# Substitutions in a minibinder against a Bacillota zinc finger protein

The target is a zinc finger protein from Bacillota.

Target sequence: MEFVCIVCPNSCKLTVADGEVTGNKCPRGKKFALDEMTCPMRTVCTTVRTVFEDRPVLPVRTSADIPKDKMADCMKIANSVVLNRRVKRGEVIVANLFGTGVNLVSSSDMSENF

Starting minibinder sequence: SRLMRIAAVAMAIAAGLSGKNVYVDVPDEDYEDDFADYIIEELAKIVGISKEELVRRAEEELNRR

The predicted pose of the binder on its target:
Amino acid sequence: MEFVCIVCPNSCKLTVADGEVTGNKCPRGKKFALDEMTCPMRTVCTTVRTVFEDRPVLPVRTSADIPKDKMADCMKIANSVVLNRRVKRGEVIVANLFGTGVNLVSSSDMSENF
Amino acid sequence: SRLMRIAAVAMAIAAGLSGKNVYVDVPDEDYEDDFADYIIEELAKIVGISKEELVRRAEEELNRR
């Protein structure tokens, strides 16, 4: 992963690999690169339970990236869901995760056979 | 895409085999077919079967009506 350091006029090209920062000429450049790595964003794909015996599990995904450090909270929400309605692919299951505007949406139409 | 549909079914299969909800976090937000392949590969690791076997099972389920 590469960054352009904005801390000083040198505009160092920073590379972060295997937890190491290279290309920095000062400790501030290293801190800048590590700070960019501290909020990685992820799309989470998971499952929720349903009340339907023919479809006891529904695949779902986040509609956009969420911070990686919210993944455990996302899983708590997903694990708490027991869907009691039939949904189509893309339908919102849980709206506005953590106040981010990101939704948990269905990856599958429940009217389809698996 | 069909590969994304296979990945969705594979997700459900993996949850059934594990007896609990499964998850995969995707580091690249922009691709669809590579995203599906990545998901299937990670699910195979979670449940301890080959990627090819997981795909085979998912295709069978997707082809059922």

All structures and binding outcomes described here are computed predictions, and none comes from an experiment.

## Variant 1: A8->D and E29->F

The binder with A8->D and E29->F is predicted to grip the target far more tightly than the starting design. In the binder's first helix, A8 rests against target P59; aspartate keeps that contact and also reaches target S107. The binder's loop residue E29 sits near target D65, pairing two negative charges, while phenylalanine has no lasting contact there.

Relief of that repulsion may help, as may the added contact at position 8, but the two effects cannot be separated. Elsewhere, binder D25 gains a salt bridge to target K68. This variant becomes the reference, the best design so far, on which further substitutions are made and judged.

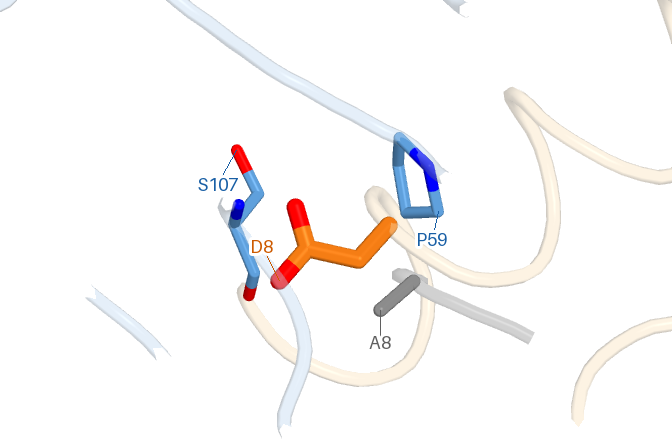
A8->D is shown with the old side chain in gray, the new one in orange, and target P59 and S107 in blue. These views use one predicted model apiece and draw its polar contacts as dashes; only those that persist from model to model count as bonds in the text.

## Variant 2: D30->L

Predicted affinity goes down with D30->L. From a binder loop, D30 touches target V7 and hydrogen-bonds to the backbone of target C8. Leucine's side chain cannot form that bond and finds no stable partner, which probably explains the decline, although the salt bridge from binder D25 to target K68 also disappears. The reference keeps D30.

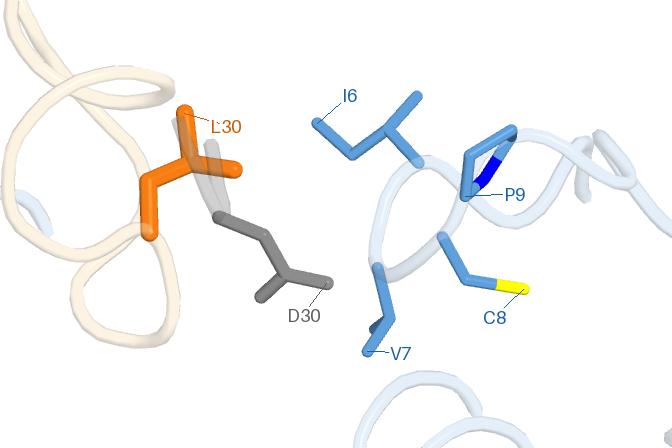
D30->L is shown beside target I6, V7, C8 and P9.

## Variant 3: F35->M

Under F35->M, modelled binding is essentially unaffected. F35, in the binder's second helix, lies against target T43 and C45, whereas methionine only grazes target C45 and R61. Binder V26 now packs against target T43 and C45, so it may make up for the missing ring. The reference is unchanged.

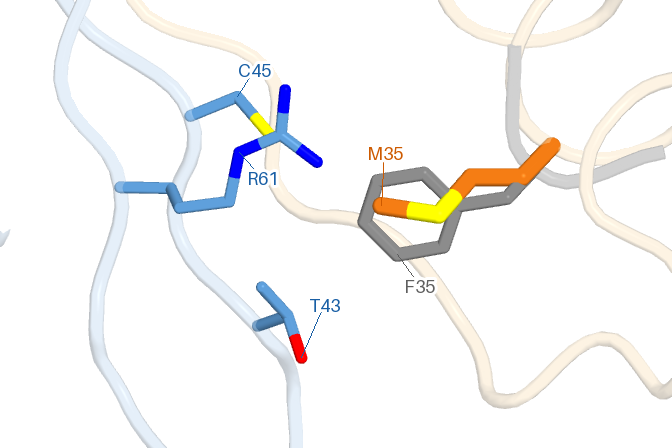
F35->M is shown with target T43, C45 and R61.

## Variant 4: V26->T

According to the model, V26->T probably lowers affinity. V26 belongs to the binder strand that pairs with a target strand, and its backbone hydrogen bond to target T43 survives the change. Threonine resembles valine in shape but trades a methyl for a hydroxyl, which may be costly to shield from water here. Binder D25 also loses target K68, and binder R65 stops packing against target R55, so the cause is uncertain. V26 stays.

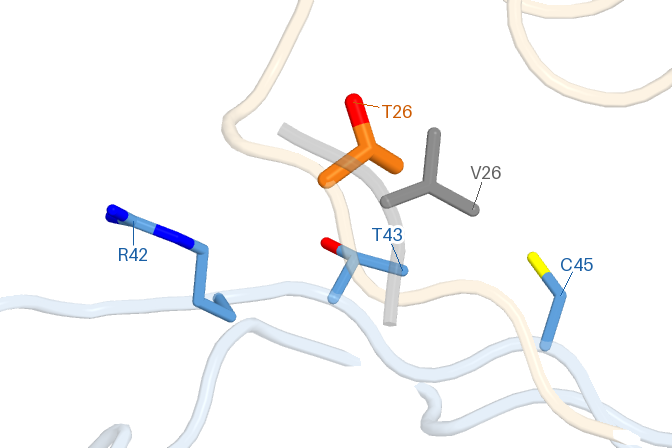
V26->T is shown alongside target R42, T43 and C45.

## Variant 5: G16->L and D30->E

Together, the G16->L and D30->E substitutions enhance predicted affinity. G16, in the binder's first helix, has no lasting contact, but leucine reaches target V57 and covers hydrophobic surface. In the binder loop, E30 gives up aspartate's hydrogen bond to target C8 and only brushes target I6 and V7.

Since losing that bond accompanies a decline in variant 2, leucine is the likelier source of the gain, though no variant tests it alone. Both substitutions enter the reference.

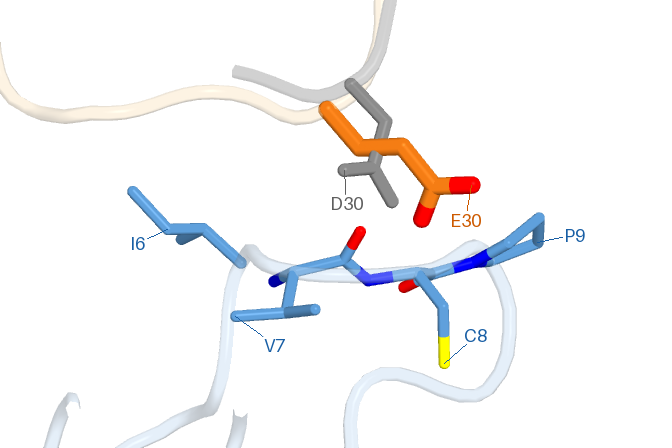
D30->E is shown near target I6, V7, C8 and P9.

## Variant 6: D25->Y

The D25->Y form is expected to hold the target about as tightly as the reference. On the binder strand, D25 contacts target R42 and M71 and forms a salt bridge with target K68. Tyrosine keeps the first two contacts and replaces the bridge with packing against target V44. Extra surface contact plausibly offsets the lost charge pair, and the substitution is not carried forward.

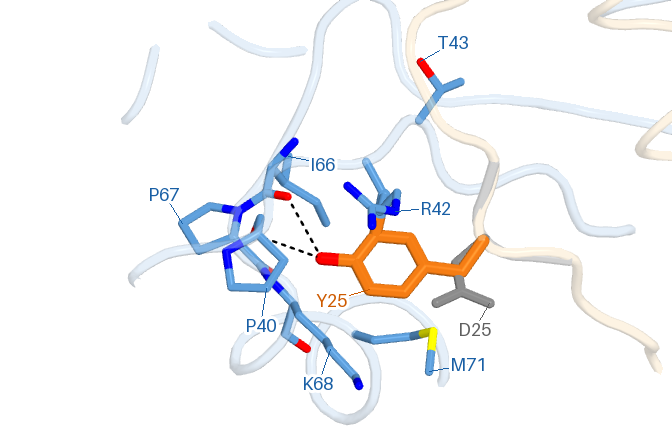
D25->Y is shown among target residues including R42, K68 and M71.

## Variant 7: A12->E

With A12->E, computed affinity goes up. A12, in the binder's first helix, touches target V57. Glutamate keeps that contact, extends to target P59 and forms a salt bridge with target R55. Both parts of the side chain appear useful: the methylene groups meet nonpolar residues while the carboxylate meets a positive charge.

The binder backbone also gains hydrogen bonds, from G19 to target R49 and from V22 to target T47. This variant becomes the reference.

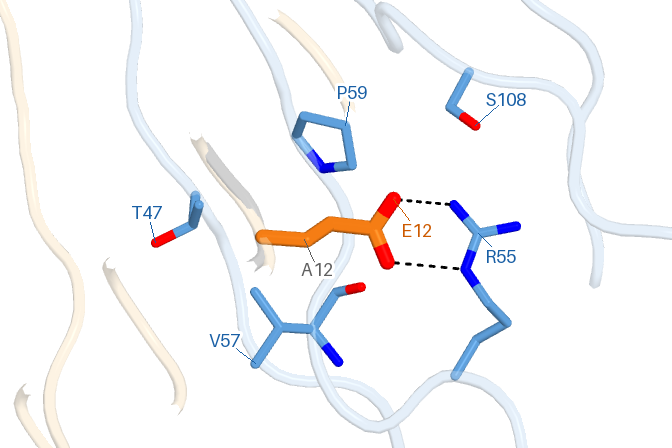
A12->E is shown with target T47, R55, V57, P59 and S108.

## Variant 8: E12->S

Under E12->S, predicted binding is worse. Serine still touches target V57 and even hydrogen-bonds to its backbone, but it loses the salt bridge to target R55 and the packing against target P59. The bond from binder G19 to target R49 goes too. A short, neutral side chain seems unable to replace glutamate's reach and charge, and E12 remains in the reference.

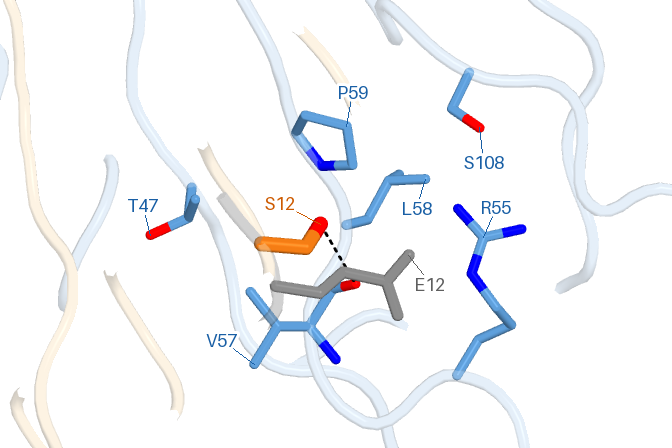
E12->S is shown with target residues including R55, V57 and P59.

## Variant 9: R65->I

The model suggests that R65->I lowers affinity. R65, the binder's last residue, lies against target R55 even though both are positive. Isoleucine removes that pairing and touches target F114 instead, while binder E12 shifts its packing from target P59 to target R55.

Arginines can stack despite their charges, so the original contact may be worth more than the repulsion costs. Nearby like charges are not automatically a flaw. The reference keeps R65.

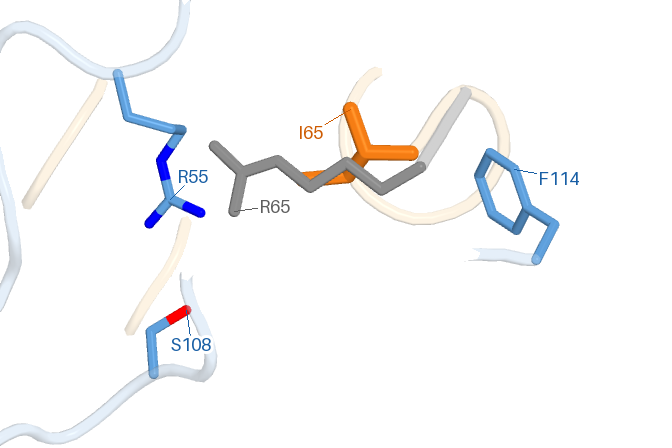
R65->I is shown near target R55, S108 and F114.

## Variant 10: P27->D

The P27->D substitution is roughly neutral for predicted affinity. P27, in the loop just after the binder strand, rests against target R42. An acid might seem a natural partner for that arginine, but aspartate only skims target M41 and R42 and forms no salt bridge. Backbone bonds from binder G19 to target R49 and from binder V22 to target T47 are lost without evident cost. P27 is retained.

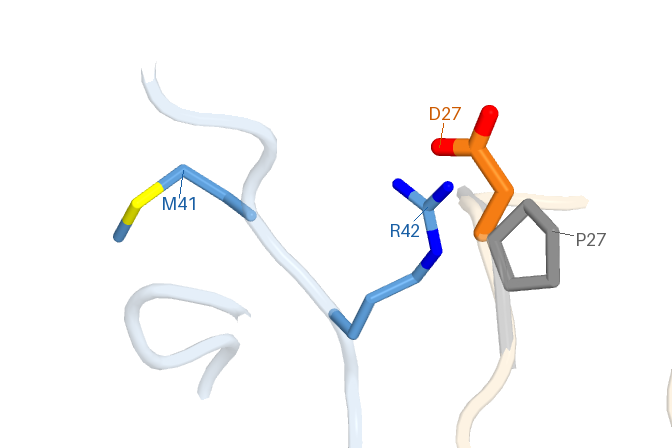
P27->D is shown beside target M41 and R42.

## Variant 11: R5->M and F35->L

The binder carrying R5->M and F35->L is predicted to grip the target less tightly. R5, in the binder's first helix, contacts target R89 despite their shared charge, and methionine loses that contact. In the second helix, leucine loses phenylalanine's contacts with target T43 and C45.

Neither new side chain settles against the target, so either could be responsible. The tolerance for methionine at position 35 suggests that an aromatic ring is not itself essential. Neither substitution is kept.

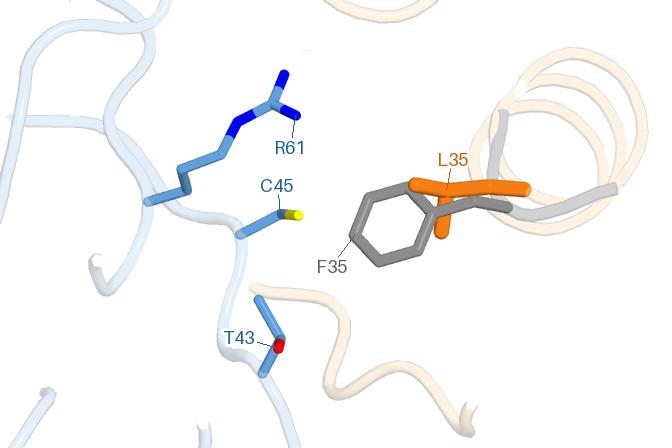
F35->L is shown with target T43, C45 and R61.

## Variant 12: E12->Y and V26->Q

Computed affinity falls sharply with E12->Y and V26->Q. Tyrosine spreads over target R55, P56, V57 and F114 but cannot form glutamate's salt bridge, and binder L16 loses its contact with target V57. On the strand, glutamine preserves the backbone bond to target T43, while neighboring binder D25 loses its bridge to target K68.

Removing the charge at position 12 and making position 26 polar each accompany a decline in earlier variants, so both may contribute here. Touching more target residues does not guarantee a better design. The reference stands.

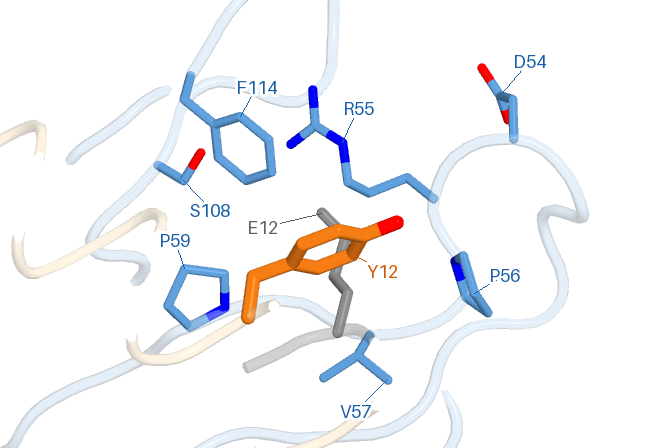
E12->Y is shown among target residues including R55, P56, V57 and F114.

## Variant 13: D8->T

Under D8->T, modelled binding is about the same. In the current reference, binder D8 touches target S107 and forms a salt bridge with target R61. Threonine keeps the first contact and exchanges the bridge for packing against target P59. A negative charge therefore seems optional at this helix position. The reference keeps D8.

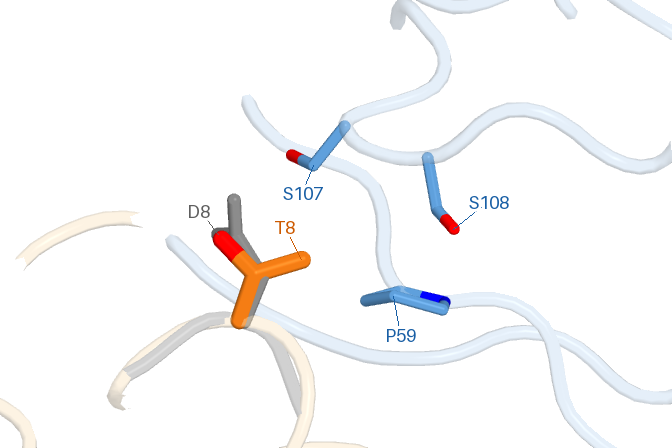
D8->T is shown with target P59, S107 and S108, with the old binder laid onto the new pose.

## Variant 14: P27->E

Per the model, P27->E probably leaves affinity unchanged. Glutamate maintains proline's contact with target R42 and, unlike the shorter aspartate, forms a salt bridge with it. However, binder V22 loses its backbone hydrogen bonding to target T47. The changes may cancel, or the bridge may be worth little in competition with water. P27 stays.

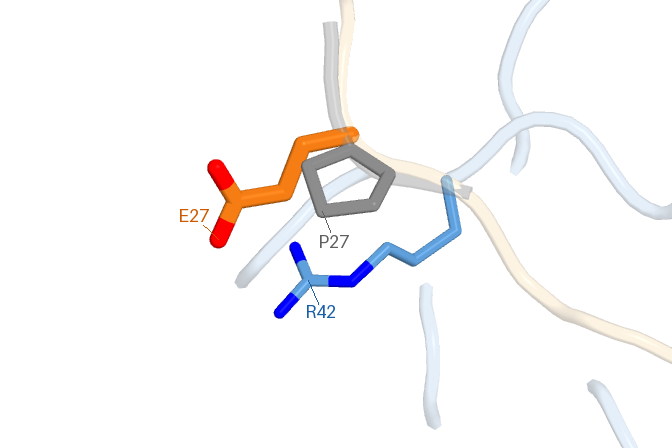
P27->E is shown next to target R42.

## Variant 15: D8->P and E12->R

The combined D8->P and E12->R substitutions reduce predicted affinity. Proline touches target P59 and S107 and loses the bridge to target R61. Arginine still lies against target V57 and P59, but puts a positive charge beside target R55, where glutamate offers an attraction.

Threonine makes the same contacts as proline at position 8 without penalty. The likelier causes are therefore the charge reversal at position 12 or proline's tendency to disrupt a helix. Neither substitution is carried forward.

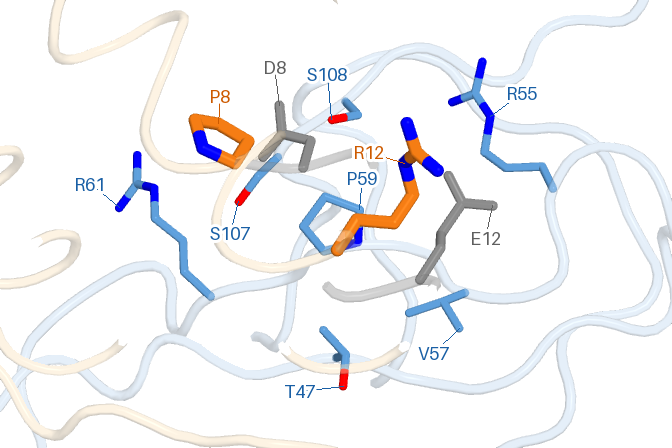
E12->R and D8->P are shown with target residues including R55, V57, P59, R61 and S107.

## Variant 16: V24->F and R65->A

The form with V24->F and R65->A is predicted to hold the target far less tightly. On the binder strand, phenylalanine keeps valine's backbone bond to target C45 and adds packing against that residue. Alanine loses arginine's contact with target R55. In the first helix, binder R5, M11 and E12 lose their packing against target R89, T47 and P59, respectively.

The bulky ring may disturb how the helix sits, and variant 9 suggests that removing R65 has its own cost, but their shares are unknown. The reference is unchanged.

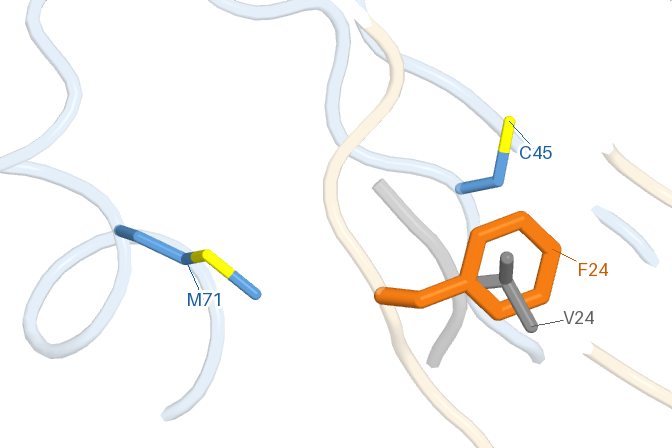
V24->F is shown with target C45 and M71.

## The final design and what the target wants

The best design overall is variant 7, which carries A8->D, A12->E, G16->L, E29->F and D30->E. It is predicted to bind far better than the starting design, and its interface is modelled with confidence.

Final sequence: SRLMRIADVAMEIAALLSGKNVYVDVPDFEYEDDFADYIIEELAKIVGISKEELVRRAEEELNRR

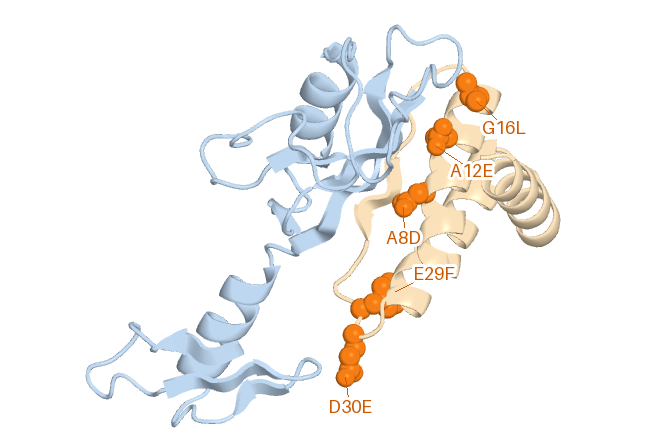
The whole final complex is shown with the target in pale blue, the binder in pale orange, and side chains that differ from the start as orange spheres.

The predictions favor a binder that pairs its backbone with the target's strand, through binder V22, V24 and V26 opposite target T47, C45 and T43. Alongside, binder N21 hydrogen-bonds to target T47 and N79, and binder Y23 rests against target T46 and M75. Compact, nonpolar valine is preferred at position 26 and possibly at 24, with binder F35 and I39 adding hydrophobic contact around target C45.

The binder's first helix supplies the other main surface. The favored design places nonpolar M11, A15 and L16 across the patch containing target T47, V57 and P59. The clearest preference is for glutamate at position 12, which can both pack there and pair with target R55. Arginine is favored at binder position 65 despite its like-charged neighbor, while positions 8, 25 and 27 tolerate some charged and uncharged alternatives.

The predictions argue against a small neutral residue at binder position 12, a polar one at 26, leucine at 30 and the loss of R65. On the weaker evidence of paired substitutions, they also discourage tyrosine or arginine at 12, proline within the first helix, a bulky ring at 24, giving up the contacts of both R5 and F35, and an acid at 29 beside target D65.